# Fitting a minibinder to a conserved domain protein of the pseudomallei group

How does a small protein hold on to a site made mostly of loops? This one mixes greasy side chains, exposed backbone and charged groups, so a binder must cover nonpolar surface while replacing the hydrogen bonds that water would otherwise supply. The target is a conserved domain protein from the pseudomallei group of bacteria, possibly just one domain of it.

Target sequence: MALSKGAGQSTCIGELTERYRQQTEAAERRDAQRLAPYQRAFERAAERLAAGEPLDEVCWNFLALDHAARCFLLDERGRQAGRNVVLRADRASHETRFLPLADAQGANWLRRPYFRAAIAEPGRVQATRPYLSINEALPCVTLSIAVRVNDALCVLCGDIDWIDADAAAGA

Starting binder: MLEIFDAEIFADENFGKAVALYADYYYKKLKKSKKSKLAITITERAINKIREAVLEASKNDFSDKEEKKLVDKALEEVEKEL

This is the structural model for those sequences.
């Protein structure tokens, strides 16, 4: 859409398109920097899981990071094995705005982007764009990675509450 | 708070779409009556019902179409409470 009149419209549109692209790229770089410590802890959790360590033990360092909400494990068909792993059970119920969600054990997340992305590139950590999580109905980024545990392909997932940087600083 | 449902919701996901439409409809309806705190409370109740419906659909391997029907039913239940 042209923002100005006359002969300069195509040039003006080109400048606006490039400016929008630059702003989007800057935001993506900022998000990647914010994700880096979570990705490092998540990669280590995945390595320990693939080595045969228990799920709840491997997730500890990721879950200790601020705003890391939960981890969960999916089988190769997207079915959740076990419950969500959380650092503090009372934290999951502290959200006064929304009632606690029922246990997700056995739920099928096959159609979710984090599962599909992980299966498409096994061994590489994937990250979603921010989306509204059913767990707390708040913005969330999910990390995921497909790894083999005892020759079975699994997808380790970790949710991060993706709140505003100013709000996060106040927490 | 309602703004996060527009900007960050997955496109075409039954949960995000239903939340956005429901929040917009009831917020506008209750805002006309100058009951903004009530509008927020009703919207949050509807969101909880939708969250429950999506989890149930996932546990029972519902298709997208079946999940949408379950979400629509949950929204109808909230409307009965108004």
């Amino acid at each position: 859409m042209a923002l100005s009149k006359g002969a300069g419209q195509s040039t003006c549109i080109g400048e606006l398109t490039e400016r929008y692209r630059q702003q989007t790229e800057a935001a993506e770089r900022r998000d990647a920097q914010r994700l880096a410590p979570y990705q490092r802890a998540f990669e280590r959790a995945a390595e320990r899981l693939a080595a045969g360590e228990p799920l709840d033990e491997v997730c500890w360092n990721f879950l200790a990071l601020d705003h890391a909400a939960r981890c969960f494990l999916l089988d190769e068909r997207g079915r959740q094995a076990g419950r969500n792993v959380v650092l503090r059970a009372d934290r999951a119920s502290h959200e006064t705005r929304f009632l606690p969600l029922a246990d997700a054990q056995g739920a099928n997340w096959l159609r979710r982007p984090y599962f599909r992305a992980a299966i498409a590139e096994p061994g590489r950590v994937q990250a979603t764009r921010p989306y509204l999580s059913i767990n707390e109905a708040l913005p969330c980024v999910t990390l995921s990675i497909a790894v083999r545990v005892n020759d079975a392909l699994c997808v380790l997932c970790g949710d991060i509450d993706w709140i505003d940087a100013d709000a996060a600083a106040g927490a | 708070m309602l703004e996060i449902f527009d900007a960050e919701i997955f496109a075409d996901e039954n949960f995000g779409k239903a939340v956005a439409l429901y929040a917009d409809y009831y917020y506008k309806k209750l805002k006309k009556s100058k009951k903004s705190k009530l509008a927020i409370t009703i919207t949050e109740r509807a969101i909880n019902k939708i969250r429950e419906a999506v989890l149930e659909a996932s546990k029972n391997d519902f298709s997208d179409k079946e999940e949408k029907k379950l979400v629509d039913k949950a929204l109808e239940e909230v409307e009965k409470e108004l």

All structures here, and all gains, losses and ties, are computational estimates rather than measurements.

The 82-residue binder meets the target through an opening loop, three helices and the turn between the last two. Each mutant is made from the best design so far and compared with it.

## Glutamate 13 to aspartate

The binder's Glu13, in the opening loop, only grazes the target's Arg112 and Pro113. What happens when this acid is shortened by one carbon?

The change is predicted to strengthen binding, and the mutant becomes the best design so far. Asp13 forms a salt bridge with Arg112, perhaps because the shorter, less flexible side chain holds its charge in a more useful place.

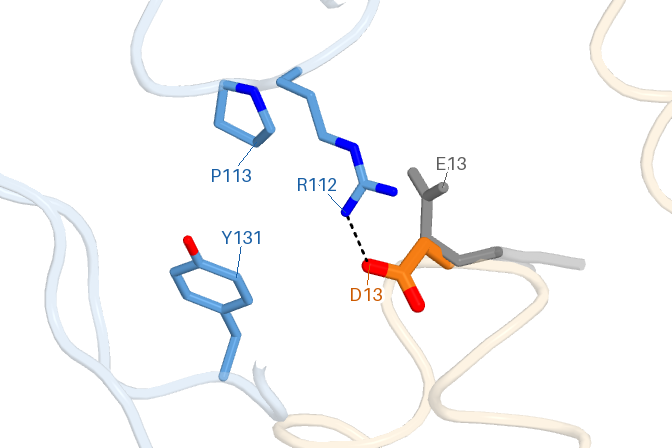
Glutamate 13 to aspartate near the target's Arg112, Pro113 and Tyr131, with the old side chain gray, the new one orange and target residues blue. Each close-up shows one of several predicted models, with close polar atoms joined by dashes; the description keeps to bonds found in a majority of the models.

## Leucine 2 to tyrosine

Near the start of the binder, Leu2 has no lasting contact with the target. Does an aromatic ring here make a difference?

Predicted affinity is about the same, and Leu2 stays. The binder settles somewhat differently, but Tyr2 also finds no partner.

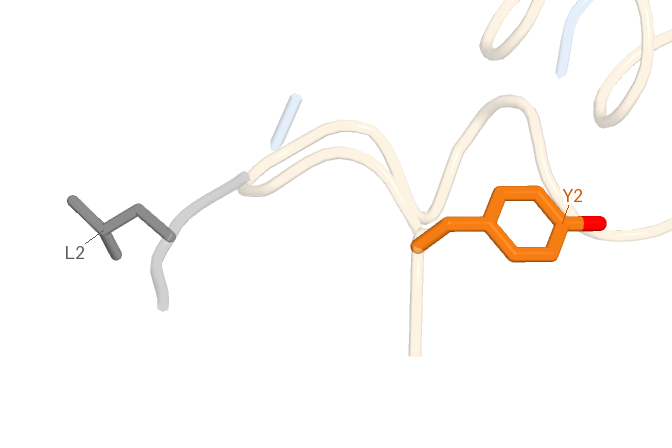
Leucine 2 to tyrosine, with the old binder laid onto the new pose and no target residue near enough to draw.

## Aspartate 13 to proline

The binder's Asp13 pairs with the target's Arg112. How does a rigid, uncharged proline compare?

This mutant is expected to be a weaker binder, so Asp13 is kept. Pro13 makes no persistent contact. The binder's Glu8 gains a salt bridge to the target's Arg129, and its Ile9 a backbone hydrogen bond to the target's Leu132, but these apparently cannot offset the lost charge pair or the constraint on the loop.

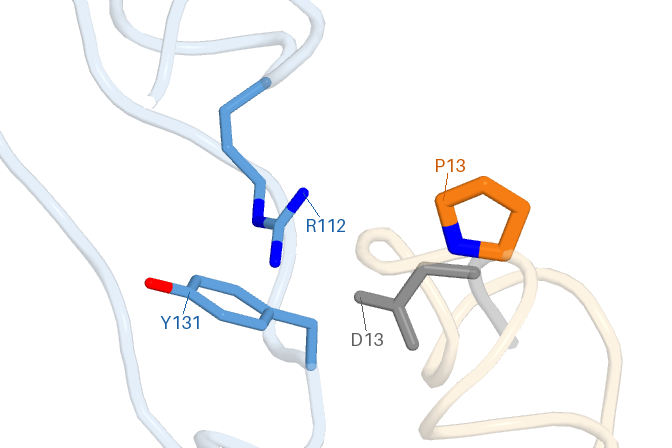
Aspartate 13 to proline, with the target's Arg112 and Tyr131.

## Phenylalanine 15 to leucine and glutamate 44 to lysine

In the binder's first helix, Phe15 rests against the target's Leu132, Ser133, Ile134 and Ala137. In the second, Glu44 touches the target's Arg97 and Phe98, forming a salt bridge with the arginine. What follows from removing the ring and reversing the charge?

Predicted affinity is lower, and neither change is kept. Leu15 reaches only Ile134, and Lys44 only Phe98. Either reduced nonpolar coverage or a positive charge near Arg97 could be responsible.

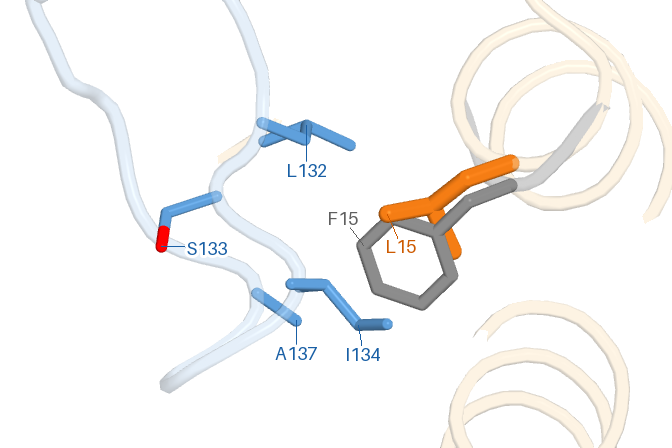
Phenylalanine 15 to leucine, with the target's Leu132, Ser133, Ile134 and Ala137.

## Phenylalanine 15 to tyrosine and arginine 51 to asparagine

The binder's Phe15 shares the target's Ile134 with Arg51 of the second helix. That arginine also lies along the target's Phe98 and Leu101 and hydrogen-bonds to the backbone of Leu99 and Asn135. What do an added hydroxyl at 15 and a short amide at 51 do?

Together they are predicted to weaken binding greatly, and both are dropped. No reliable arrangement of the complex emerges, so new contacts cannot be described. Asparagine is probably too short to span the loops that arginine joins, though this mutant cannot separate the two changes.

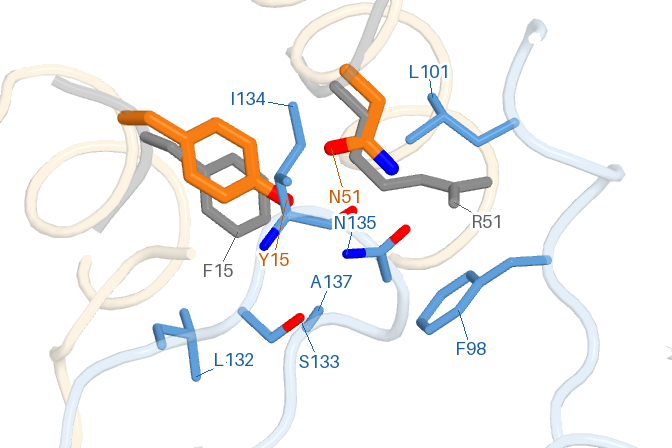
Arginine 51 to asparagine and phenylalanine 15 to tyrosine, laid onto the earlier design's pose, with target residues including Phe98, Leu101, Leu132, Ile134 and Asn135.

## Phenylalanine 62 to tyrosine

In the turn after the binder's second helix, Phe62 hydrogen-bonds through its backbone to the target's Arg111. Does a hydroxyl on its ring matter?

The change leaves predicted binding essentially as it is, and Phe62 remains. Tyr62 makes the same bond, which does not involve the side chain.

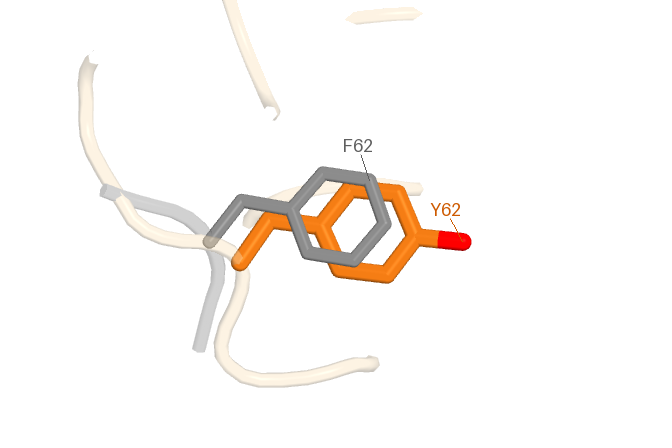
Phenylalanine 62 to tyrosine, with no target residue close enough to draw.

## Phenylalanine 10 to methionine

Phe10, in the binder's opening loop, leans on the target's Tyr131 and Pro139. How does a flexible chain compare with the ring?

The mutant is expected to bind about equally well and is not adopted. Met10 keeps Tyr131, trades Pro139 for the target's Arg129 and forms a backbone hydrogen bond with its Pro130. The exchange appears to be an even one.

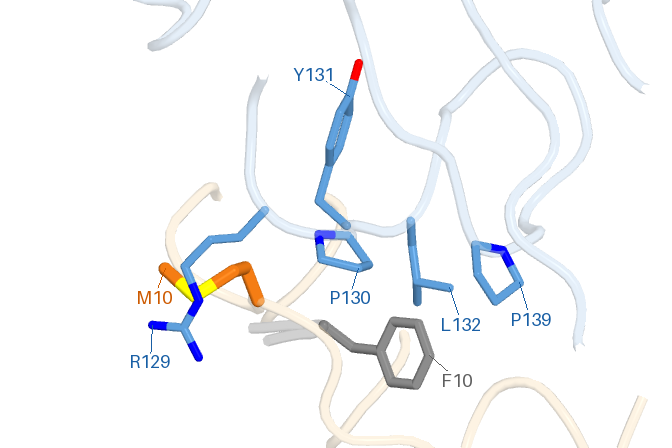
Phenylalanine 10 to methionine, with the target's Arg129, Pro130, Tyr131 and Pro139.

## Phenylalanine 15 to tyrosine

The binder's Phe15 covers the target's Leu132, Ser133, Ile134 and Ala137. What does tyrosine do when Arg51 is left in place?

It is predicted to weaken binding, so Phe15 stays. The binder repositions, and Tyr15 retains only Leu132 and Ile134, suggesting that the hydroxyl fits poorly here. The loss is smaller than with the earlier pair, so replacing Arg51 probably contributed to that result.

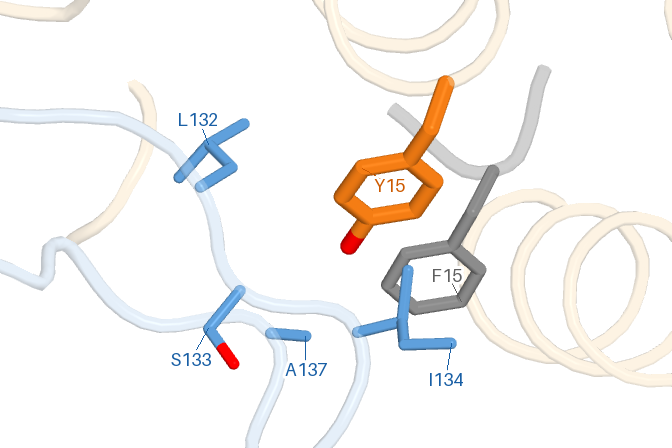
Phenylalanine 15 to tyrosine, with the target's Leu132, Ser133, Ile134 and Ala137.

## Lysine 59 to histidine

At the end of the binder's second helix, Lys59 hydrogen-bonds to the backbone of the target's Asp103 and touches Ala104 and Ala107. What is the effect of histidine?

Predicted affinity hardly moves, and Lys59 is retained. His59 reproduces these contacts, so the position may need a hydrogen-bond donor more than a full positive charge.

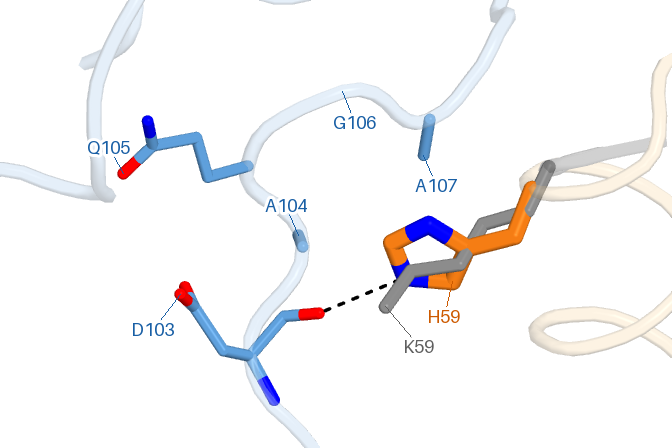
Lysine 59 to histidine beside the target's loop from Asp103 to Ala107.

## Glutamate 52 to glutamine and valine 54 to proline

In the binder's second helix, Glu52 brushes the target's Leu101, while Val54 sits against its Ile134. What comes of removing a charge and introducing a proline?

The pair has no clear effect on predicted binding and is set aside. Gln52 skims the target's Leu99 to Ala102, and Pro54 still meets Ile134. The binder's Ser58 and Lys59 gain hydrogen bonds to target backbone, while its Arg51 loses nonpolar contact with Ile134. These shifts may cancel, although proline usually strains a helix.

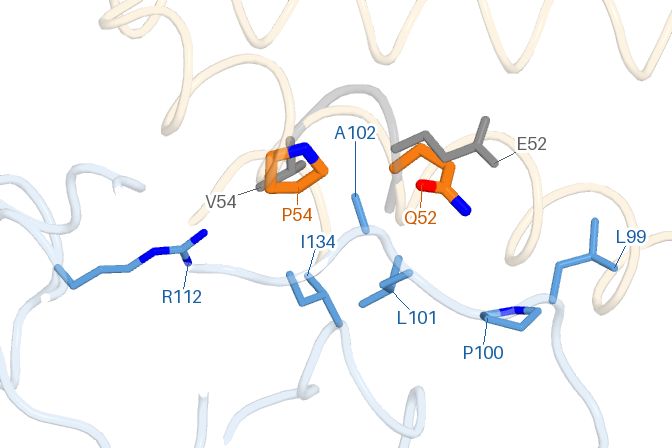
Valine 54 to proline and glutamate 52 to glutamine, with target residues including Leu99, Leu101, Ala102 and Ile134.

## Alanine 18 to tyrosine

Ala18, in the binder's first helix, makes no regular contact with the target. What does a much larger residue do there?

Predicted affinity is higher, and this mutant, carrying Asp13 and Tyr18, is now the best design so far. Tyr18 does not engage the target either. Elsewhere, the binder's Glu8 pairs with the target's Arg129 and its Ile9 bonds to the backbone of Leu132, while salt bridges to the target's Arg111 and Arg112 are lost. The ring may support the binder's own fold, but the contacts do not explain the gain.

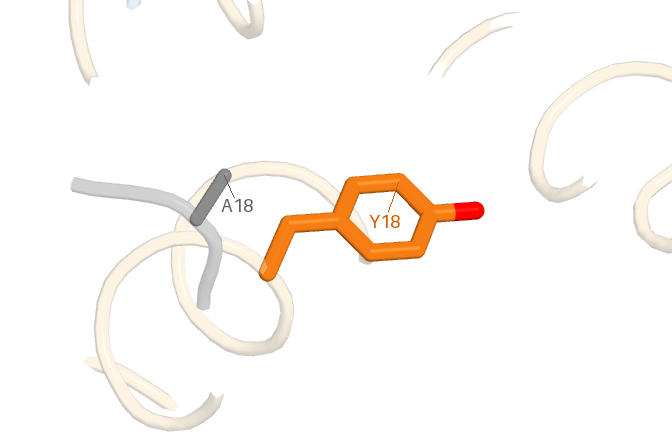
Alanine 18 to tyrosine, with no target residue close enough to draw.

## Leucine 55 to glutamate

From the second helix, the binder's Leu55 nestles among the target's Leu101, Ala102, Ala104 and Trp109. How does an acid fare there?

The mutant is expected to be a much weaker binder and is discarded. Glu55 keeps only Leu101, the binder moves, and its opening loop loses contacts with the target's Arg129, Tyr131 and Leu132. This nonpolar patch probably cannot repay the cost of stripping water from a carboxylate.

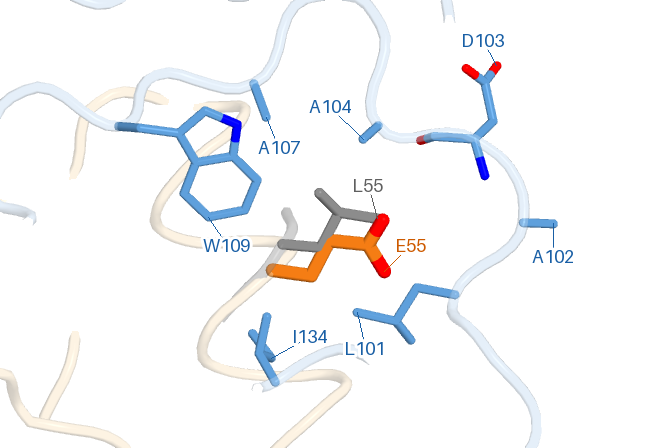
Leucine 55 to glutamate, with target residues including Leu101, Ala102, Ala104 and Trp109.

## Alanine 7 to threonine and serine 58 to alanine

Ala7, in the binder's opening loop, has no consistent partner. Ser58, in the second helix, touches the target's Ala107 and Trp109 and shares a backbone hydrogen bond with Asn108. What if the first gains a hydroxyl and a methyl, and the second loses its hydroxyl?

Predicted affinity stays level, and neither change is carried forward. Thr7 makes no lasting contact, while Ala58 does everything serine does, suggesting that its hydroxyl is dispensable.

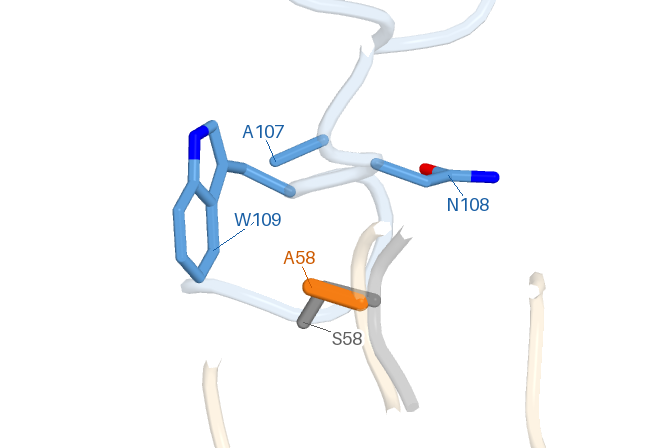
Serine 58 to alanine, with the target's Ala107, Asn108 and Trp109.

## Arginine 51 to leucine and leucine 55 to isoleucine

The binder's Arg51 touches the target's Phe98, Leu101 and Ile134 and bonds to the backbone of Leu99, Ile134 and Asn135. One helical turn away, Leu55 meets the target's Leu101, Ala102, Ala104 and Trp109. What happens when the first turns nonpolar and the second changes its branching?

Predicted affinity is far lower, and both original residues stay. Leu51 touches only Ile134, and its side chain cannot form hydrogen bonds. Ile55 meets Leu101 and Ile134 but gives up both alanines and Trp109. Nonpolar character alone seems insufficient, though each change's share is unknown.

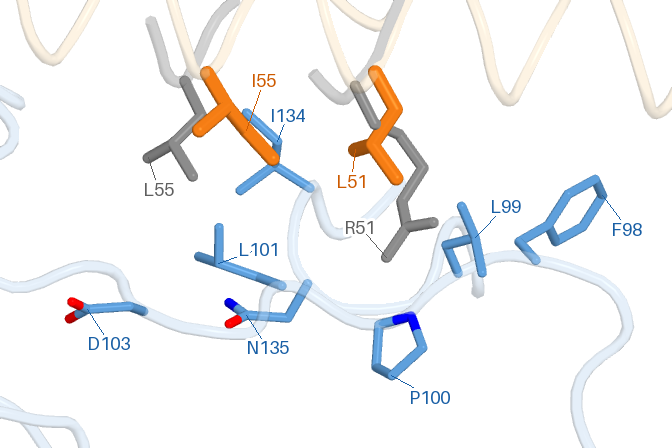
Arginine 51 to leucine and leucine 55 to isoleucine, with target residues including Phe98, Leu99, Leu101, Ile134 and Asn135.

## Glutamate 8 to aspartate

Glu8, in the binder's opening loop, forms a salt bridge with the target's Arg129. What does shortening this acid do?

The mutant is expected to bind much as before, and Glu8 stays. Asp8 only brushes the target's Arg129 and Pro130, so the salt bridge seems to contribute little.

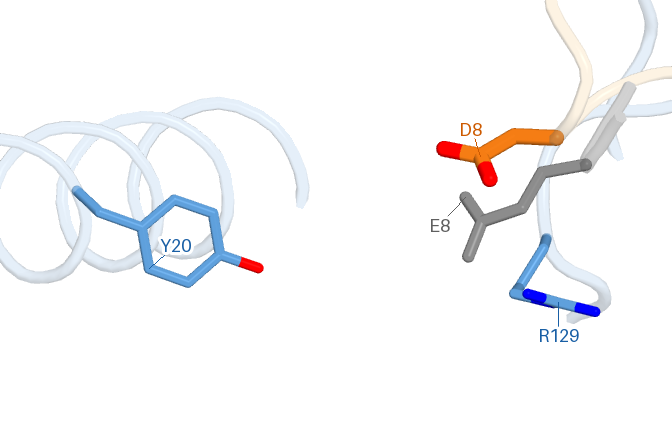
Glutamate 8 to aspartate, with the target's Tyr20 and Arg129.

## Phenylalanine 15 to methionine

The binder's Phe15 still spans the target's Leu132, Ser133, Ile134 and Ala137. How does a flexible nonpolar chain perform in its place?

The change is predicted to weaken binding and is not kept. Met15 touches only Ile134, and the binder's Ile9 and Asp12 lose contacts too. Taken with leucine and tyrosine, this suggests that a flat ring without a hydroxyl suits the patch best.

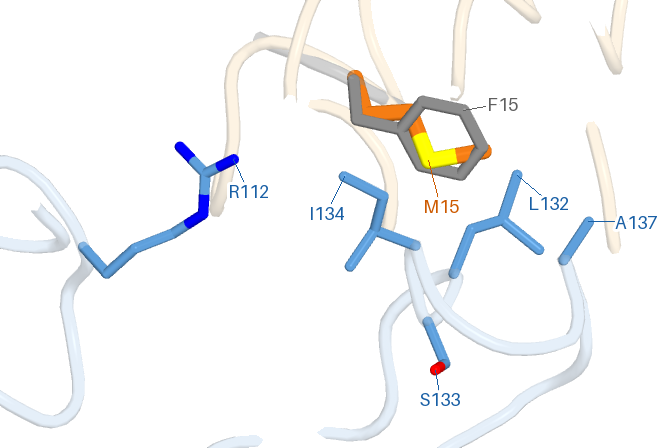
Phenylalanine 15 to methionine, with target residues including Leu132, Ser133, Ile134 and Ala137.

## Alanine 7 to threonine and aspartate 64 to glutamate

The binder's Ala7 has no regular partner, while Asp64, in its third helix, forms a salt bridge with the target's Arg111. What follows from enlarging both?

This mutant is expected to be a stronger binder, and both changes are kept. Thr7 lies against the target's Pro139 and Trp162, and the binder's Phe5 and Ile9 gain contact with the target's Leu132. Glu64 merely grazes Arg111. A snugger opening loop may explain the gain, but Thr7 brought no predicted benefit alongside Ala58, and neither change is tested alone.

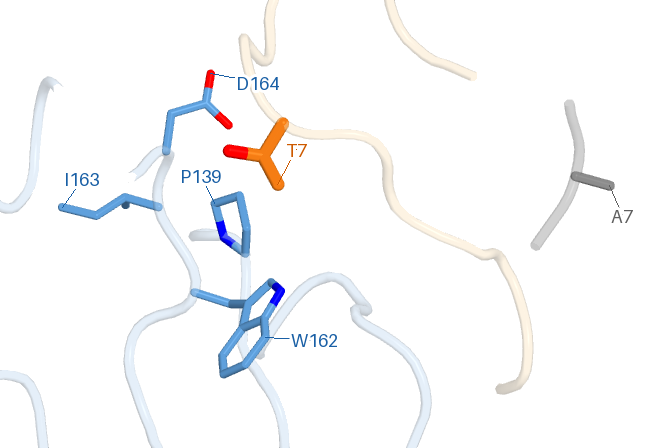
Alanine 7 to threonine, with the old binder laid onto the new pose and the target's Pro139, Trp162, Ile163 and Asp164.

## What this target wants from a binder

The best design overall differs from the start by Thr7, Asp13, Tyr18 and Glu64. Its predicted affinity is much higher, and its interface is modelled with confidence.

Final binder: MLEIFDTEIFADDNFGKYVALYADYYYKKLKKSKKSKLAITITERAINKIREAVLEASKNDFSEKEEKKLVDKALEEVEKEL

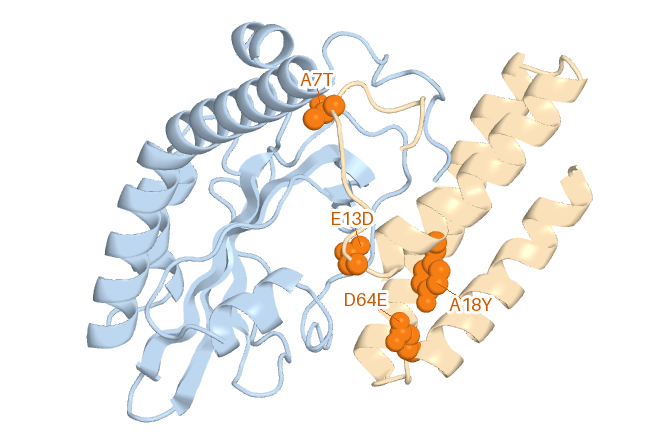
The final complex, with the target pale blue, the binder pale orange and the side chains that differ from the start as orange spheres.

The predictions favor an interface built on binder positions 15, 51 and 55. Phenylalanine at 15 covers the target's Leu132 to Ile134. Leucine at 55 fits the nonpolar patch between the target's Leu101 and Trp109. Arginine at 51 supplies both length and hydrogen-bond donors for the backbone of two target loops, although it is only ever replaced alongside another change.

Around these, the predictions favor aspartate at 13 facing the target's Arg112, tyrosine at 18 for reasons that remain unclear, and threonine at 7 together with glutamate at 64. Binder positions 2, 8, 10, 58, 59 and 62 appear tolerant of the replacements tried. Salt bridges alone are a poor guide, since some vanish without any predicted cost.

The changes to avoid, on these predictions, are a negative charge at 55, proline at 13, any of the tested substitutes for phenylalanine at 15, and probably a shorter side chain at 51.